Our target is a LITAF domain-containing protein from the rotifer Brachionus plicatilis, or possibly just one domain of it. The site is mostly loop, bordered by a helix and a strand.

The target's sequence is: MSDKEKTLSDISKRKLDKQFKNRELPICPKCGNNQSMIPSVRGKPSEDLYLYSKLGHVKLSGCCETYEGWCKKCENFI

We start from this helical minibinder of 87 residues: MIKMIKKIFKKLNLKEQLYFIEFVLDFYSKLIKSASSSEKKFIKKEMYEFRDLVSEFKKKNYDKLKLADRAYLEAIMGPILQLIKNN

The two are predicted to dock like this:
């Protein structure tokens, strides 16, 4: 089996959910709602945060700018 | 300016290349935001070339990079394209 298929532990997922799932999300100007919006996170991620982003719960930006969110439908940062 | 950036980039070691990518991204983000309408078309072309440079670097060095650095390189692809699209 591949070592590349590392998964996020339930404990880590619950911790990250508490950190990110309660955030107020911006309205996407293209959609007019926040139904496809997920939080944006900048910087170099931990392994757990990276795995969390791969599950679609947050969008990593990596750059020096801070975004409020990512619209999954419109594929843009807000 | 991208020709000079590529020349410098090739001379750097792996860790210096990662820092330089961050520096260049910051440079282009400020440049395109302050540029005149006539200058933006040229800057966008350079930013596409920069994105290609980063993508090739990521592919070439993927197994040598730490997870955090690989994740960073994957993450900046969206912001680069968004800067181009929005300016």
């Amino acid at each position: 089996m591949s070592d590349k298929e590392k998964t996020l532990s339930d404990i880590s997922k619950r911790k990250l959910d508490k950190q990110f799932k309660n955030r107020e999300l911006p309205i996407c100007p293209k959609c007019g709602n926040n139904q496809s919006m997920i939080p944006s996170v900048r910087g170099k991620p931990s392994e757990d945060l990276y795995l969390y982003s791969k599950l679609g719960h947050v969008k990593l930006s990596g750059c020096c700018e801070t975004y409020e969110g990512w619209c999954k439908k419109c594929e843009n940062f807000i | 300016m991208i020709k000079m950036i590529k020349k410098i980039f090739k001379k750097l070691n792996l860790k210096e290349q990662l820092y330089f990518i961050e520096f260049v991204l910051d440079f282009y983000s400020k440049l395109i935001k302050s540029a005149s309408s006539s200058e933006k078309k040229f800057i966008k072309k350079e930013m596409y070339e920069f994105r290609d440079l980063v993508s090739e670097f990521k592919k070439k060095n993927y197994d040598k990079l730490k997870l955090a650095d690989r994740a960073y390189l994957e993450a900046i692809m969206g912001p680069i394209l968004q800067l181009i699209k929005n300016n």

Every statement about binding here is inferred from predicted structures, with nothing measured. The binder's fourth helix lies across the target's loops around Lys44 and Gly62, reaching from the target's Tyr50 to its Phe77. The binder's Asp69 forms a salt bridge with target Lys44, and its Lys33, on the second helix, forms another with target Glu65. Every replacement is made in the binder, on the best design so far, which we call the current lead.

We begin with tyrosine in place of Ala75, which rests against the target's Leu60 and Ser61. This probably impairs binding, and we keep alanine. The candidate has no reliable modelled position on the target, so we cannot read its contacts, but an aromatic ring may need more room than this spot offers.

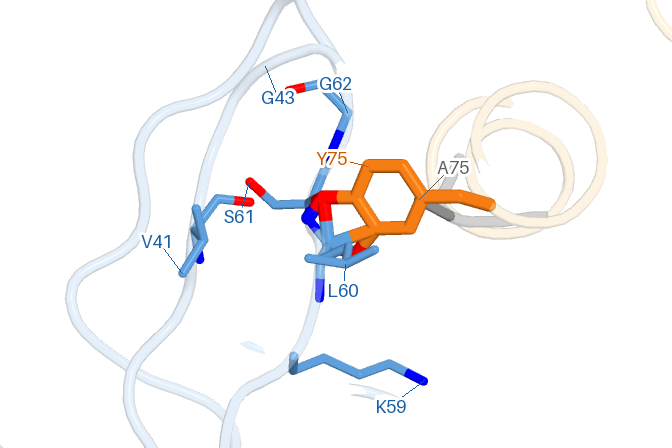
Tyrosine in place of Ala75 near target Leu60, Ser61 and Gly62, with the old side chain gray, the new one orange and the target's residues blue. The close-ups each come from a single predicted structure, whose polar contacts are dashed; the text goes by what most predictions agree on, which may be fewer bonds.

Next comes glutamate in place of Asp26, a second-helix residue with no consistent target contact. With glutamate in place, predicted binding is weaker than for the current lead, so aspartate stays. The complex becomes uncertain, and the contacts do not explain why one extra methylene should matter.

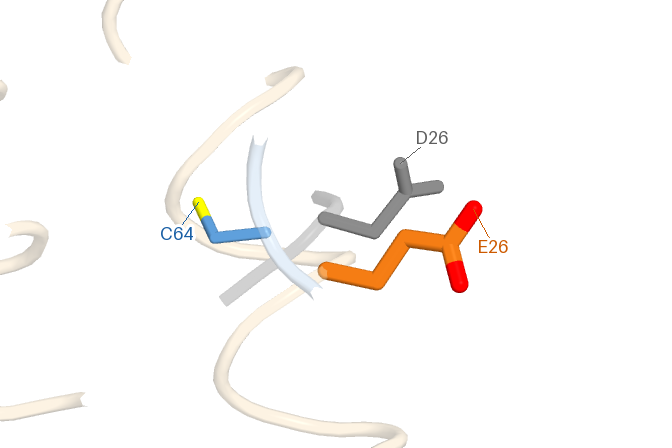
Glutamate in place of Asp26, with target Cys64.

Now we take arginine in place of Leu25, which grazes target Cys63, and leucine in place of Ile76, which sits against target Gly62. The pair appears to impair predicted binding and is dropped. No dependable arrangement emerges. Either a charge beside the cysteine or a reshaped side chain against the glycine could be responsible.

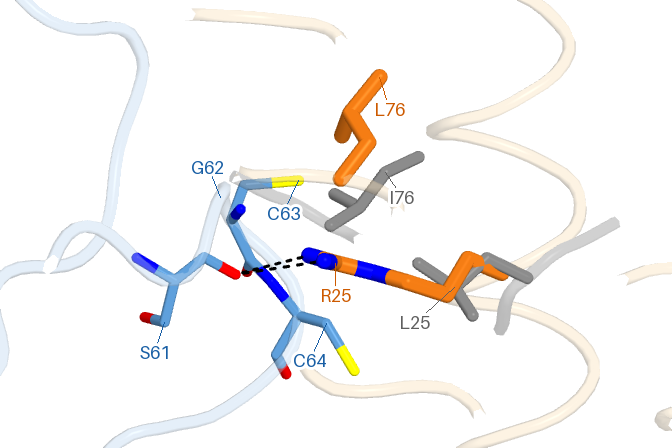
Arginine in place of Leu25 and leucine in place of Ile76, with target Ser61 through Cys64.

Consider glutamate in place of Lys33, the partner of target Glu65, together with isoleucine in place of Ala68, which brushes target Lys44 and Pro45. Here computed binding suffers, and neither replacement is kept. The model cannot place the binder with confidence. Turning a salt bridge into a meeting of acids is a plausible cause, though the bulkier isoleucine may contribute.

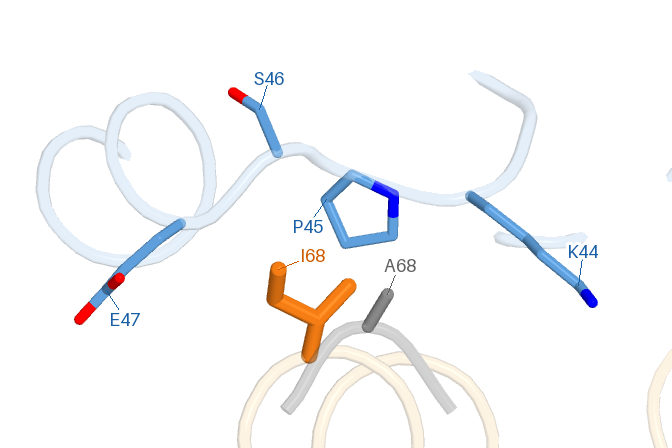
Isoleucine in place of Ala68, with target Lys44 through Glu47.

The next candidate has phenylalanine in place of Tyr72, whose ring lies against target Lys44 and Gly62. Relative to the current lead, the predicted association is about the same, and tyrosine stays. Phenylalanine keeps those contacts, while the binder's Ser29 gains a hydrogen bond to target Glu65. The hydroxyl of tyrosine seems dispensable here.

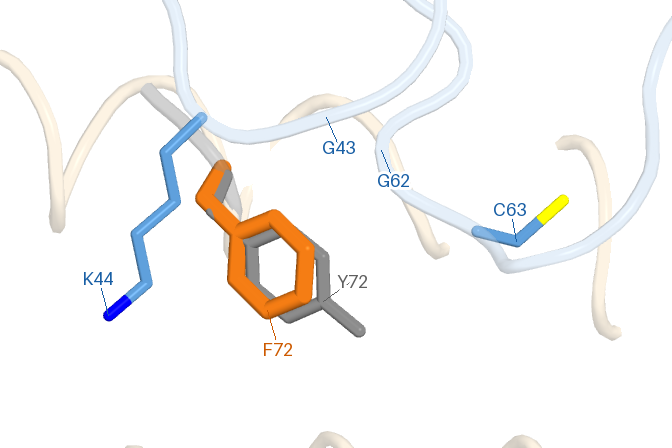
Phenylalanine in place of Tyr72, with target Gly43, Lys44, Gly62 and Cys63.

We turn to glutamate in place of Pro79, which touches target Ser61, Tyr67 and Phe77. In the prediction this variant looks like a better binder, and it becomes the current lead. Glutamate hydrogen-bonds to the backbone of target Cys63, Cys64 and Glu65. The binder's Tyr72 also extends its contact to target Gly43 and Pro45, while its Gln82 loses a backbone bond to target Phe77. A loop's exposed amide groups can cradle a carboxylate, which likely outweighs having the target's acidic Glu65 so close.

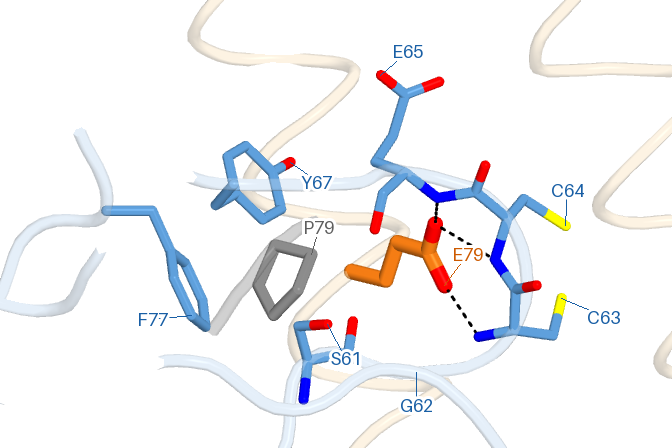
Glutamate in place of Pro79, with target Ser61 through Glu65, Tyr67 and Phe77.

Then we try lysine in place of Tyr72, which now spans target Gly43, Lys44, Pro45, Gly62 and Cys63. This probably impairs binding severely, and tyrosine is retained. The binder no longer settles into a credible position. Since phenylalanine was tolerated, the likely need is a broad ring between the loops, whereas lysine is narrow and brings positive charge toward target Lys44.

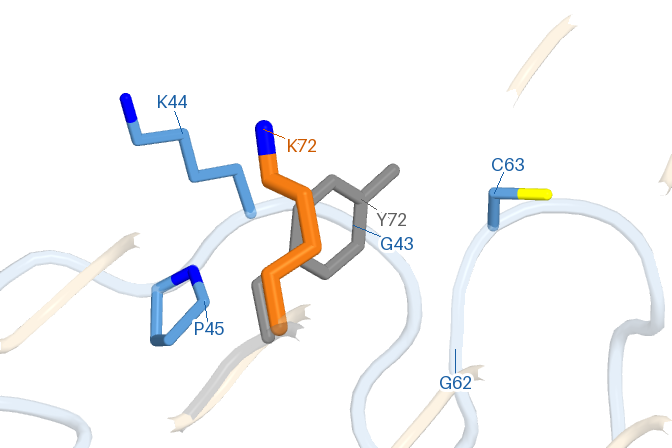
Lysine in place of Tyr72, laid onto the earlier design's pose, with target Gly43, Lys44, Pro45, Gly62 and Cys63.

Now we have serine in place of Ala68 and histidine in place of Gln82. The alanine skims target Lys44, Pro45 and Glu47, while the glutamine lies against target Tyr67 and Phe77 and hydrogen-bonds to target Asn76. With both in place, predicted binding is stronger than for the current lead, and we carry both forward. Serine bonds to the backbone of target Pro45, and histidine preserves glutamine's contacts. The binder's Glu79 also gains a hydrogen bond to target Tyr67 and loses its close approach to the charge of target Glu65. The added bonds may help, as may a ring beside aromatic neighbors, but neither replacement can take sole credit.

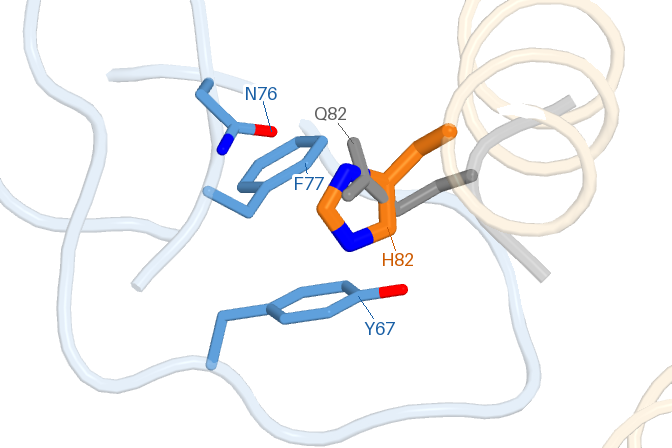
Histidine in place of Gln82, with target Tyr67, Asn76 and Phe77.

Next is glutamate in place of Ser29, which hydrogen-bonds to target Glu65, along with tyrosine in place of Glu79, which bonds to the cysteine loop's backbone and to target Tyr67. The combination appears to impair predicted binding greatly and is set aside. We get no trustworthy complex. Tyrosine presumably cannot reproduce the carboxylate's bonds, and the new acid could repel target Glu65.

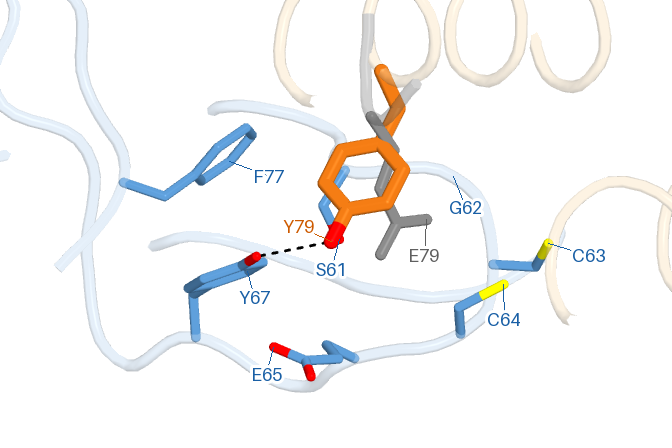
Tyrosine in place of Glu79, with target Ser61 through Glu65, Tyr67 and Phe77.

Take arginine in place of Ala75, against target Leu60 and Ser61, with isoleucine in place of Lys85, which lightly contacts target Cys74, Glu75 and Asn76. For this pair, modelled binding suffers, and the current lead stands. Arginine keeps alanine's neighbors and bonds to the backbone of target Ser61, while isoleucine finds no regular partner. However, the binder's Glu79 loses its bond to target Tyr67, and its Leu67 leaves target Asp3 and Glu47, suggesting that the helix has shifted.

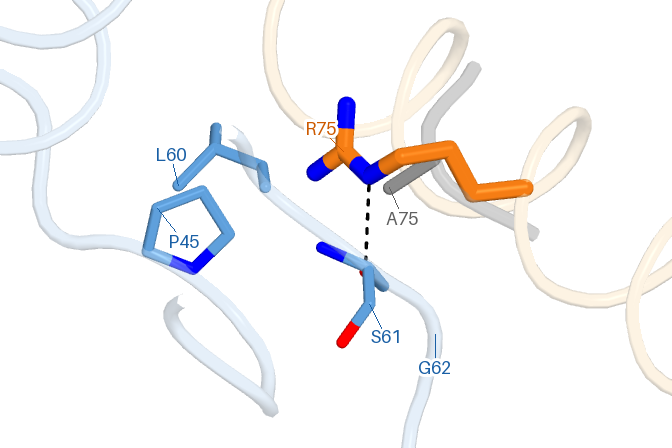
Arginine in place of Ala75, with target Pro45, Leu60, Ser61 and Gly62.

We then make just one replacement, arginine in place of Ala75, beside the same target Leu60 and Ser61. Relative to the current lead, it weakens the predicted association, so alanine remains. Arginine comes near the like charge of target Lys59, and the binder's Glu79 and Leu67 lose the same contacts as before. Arginine alone is thus enough to do harm. Taken with the tyrosine result, this suggests that the position has little room for bulk.

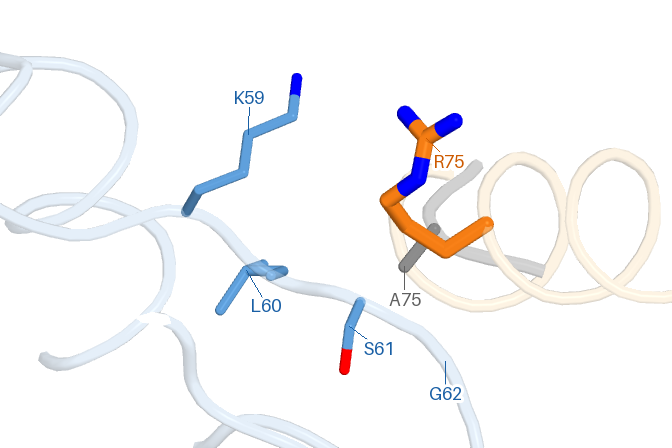
Arginine in place of Ala75, with target Lys59 through Gly62.

Now come lysine in place of Ser68, which bonds to the backbone of target Pro45, and lysine in place of Glu79, which bonds to the cysteine loop and target Tyr67. In the model this variant looks like a worse binder than the current lead, and we discard it. The binder's Lys68 rests against target Lys44 without serine's bond. Its Lys79 forms a salt bridge with target Glu65, but holds the backbone only at Cys63. Pairing opposite charges apparently fails to repay the lost hydrogen bonds, though the two replacements are not separated.

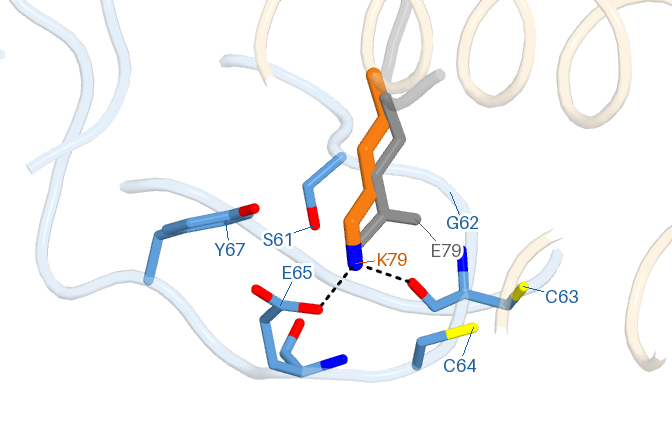
Lysine in place of Glu79, with target Ser61 through Glu65 and Tyr67.

The following candidate has alanine in place of Glu79, removing the group that bonds to the loop, and isoleucine in place of Leu83, which grazes target Glu65 and Tyr67. Together they probably impair binding, and neither is kept. Alanine only just reaches target Ser61, and isoleucine makes no lasting contact. The missing hydrogen bonds are the likelier cause, although both positions lose touch with the target.

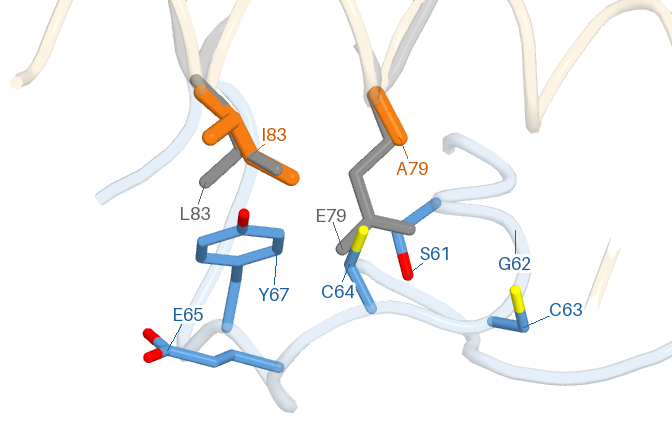
Alanine in place of Glu79 and isoleucine in place of Leu83, with target Ser61 through Glu65 and Tyr67.

We move to phenylalanine in place of Glu79, with its loop bonds, and arginine in place of His82, which contacts target Tyr67, Asn76 and Phe77. With these in place, predicted binding is far weaker, and the current lead is unchanged. The binder's placement becomes unreliable. Phenylalanine's ring offers the backbone amides no comparable partner, which could explain the loss, though arginine may share the blame.

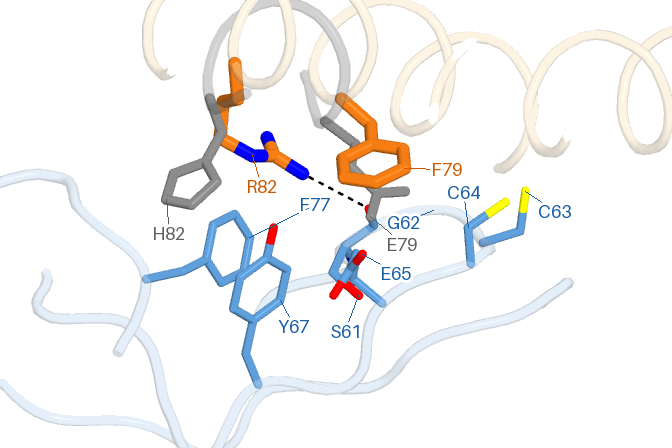
Phenylalanine in place of Glu79 and arginine in place of His82, with target Ser61 through Glu65, Tyr67 and Phe77.

Consider asparagine in place of Gln17, on the second helix, and arginine in place of Tyr48, on the third. Neither original residue makes regular contact with the target. The pair appears to improve predicted binding, and it gives us a new current lead. The new side chains make no regular contact either, so the interface does not explain the gain. An effect on the binder's own fold is possible.

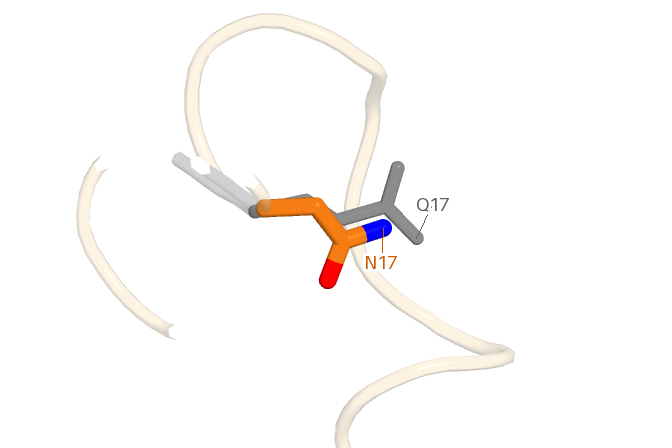
Asparagine in place of Gln17, with no target residue close enough to be drawn.

Next we pair threonine in place of Ser29, the hydrogen-bond partner of target Glu65, with tyrosine in place of Glu79, still bonded to the cysteine loop and target Tyr67. Computed binding suffers heavily, and we keep the current lead. Again no convincing complex forms. Threonine is a much milder change than the earlier glutamate at that position, so suspicion falls on the shared tyrosine, though it is never tested alone.

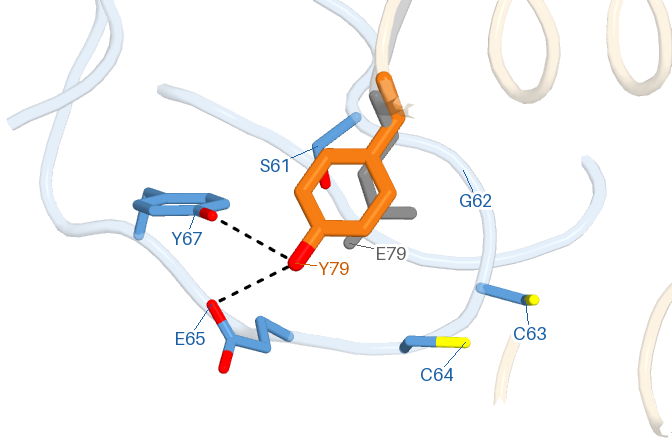
Tyrosine in place of Glu79, with target Ser61 through Glu65 and Tyr67.

Now we try methionine in place of Leu25, which lies against target Cys63 and Cys64, and lysine in place of Asp26, which brushes target Cys64. Relative to the current lead, this strengthens the predicted association, and both are carried forward. Methionine keeps leucine's contacts, and lysine reaches target Cys63. The binder's Ser29 and Ile76 settle against target Cys64 and Cys63 respectively, although hydrogen bonds from its Ser29 to target Glu65 and its Asn86 to target Asn76 disappear. Closer covering of the cysteines may explain the gain, with the credit undivided.

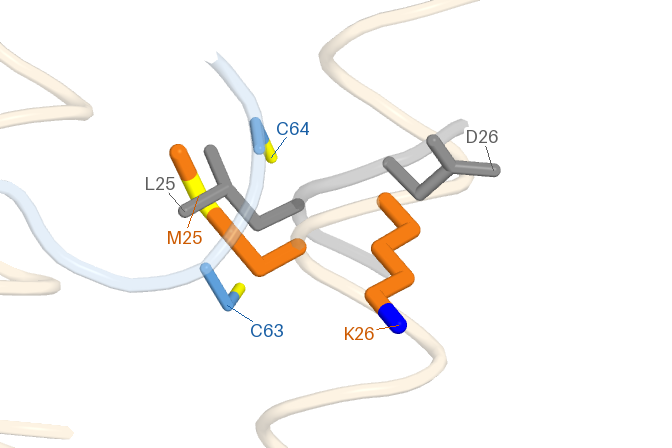
Methionine in place of Leu25 and lysine in place of Asp26, with target Cys63 and Cys64.

That candidate is the best overall, and its sequence is: MIKMIKKIFKKLNLKENLYFIEFVMKFYSKLIKSASSSEKKFIKKEMREFRDLVSEFKKKNYDKLKLSDRAYLEAIMGEILHLIKNN

It carries Asn17, Met25, Lys26, Arg48, Ser68, Glu79 and His82. It is predicted to bind far better than the starting design, with a confidently modelled interface.

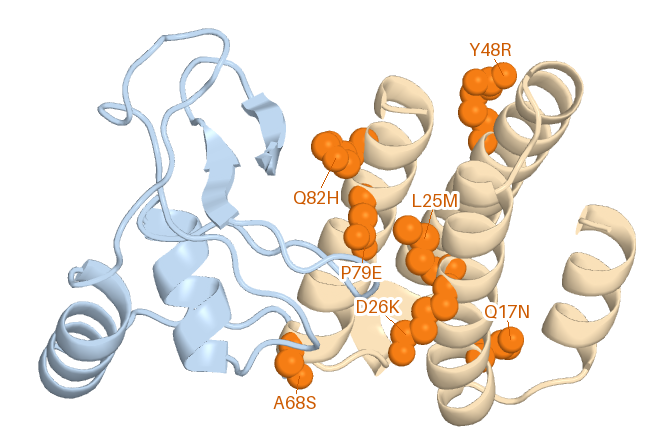
The whole final complex, with the target pale blue, the binder pale orange and the side chains that differ from the start as orange spheres.

So what does this target want from a binder? The predictions favor, most clearly, glutamate at binder position 79, hydrogen-bonding to the target's backbone from Cys63 to Glu65 and to its Tyr67. They favor an aromatic ring at position 72, between the target's loops, and a small residue at 75, against target Leu60. With less certainty, because they arrived in pairs, they favor methionine at 25 and lysine at 26 over the target's cysteines, histidine at 82 against target Tyr67 and Phe77, and serine at 68, although its backbone bond is not among the final contacts. Around this core, the binder's Lys33 and Asp69 keep their salt bridges to target Glu65 and Lys44, and its Leu67 and Ala71 rest against target Tyr50.

The predictions argue against bulk at 75, lysine at 72 and glutamate at 26. They also disfavor every candidate that gives up the glutamate at 79 or adds an acid at 29 or 33 near target Glu65, though each of those carried a second replacement.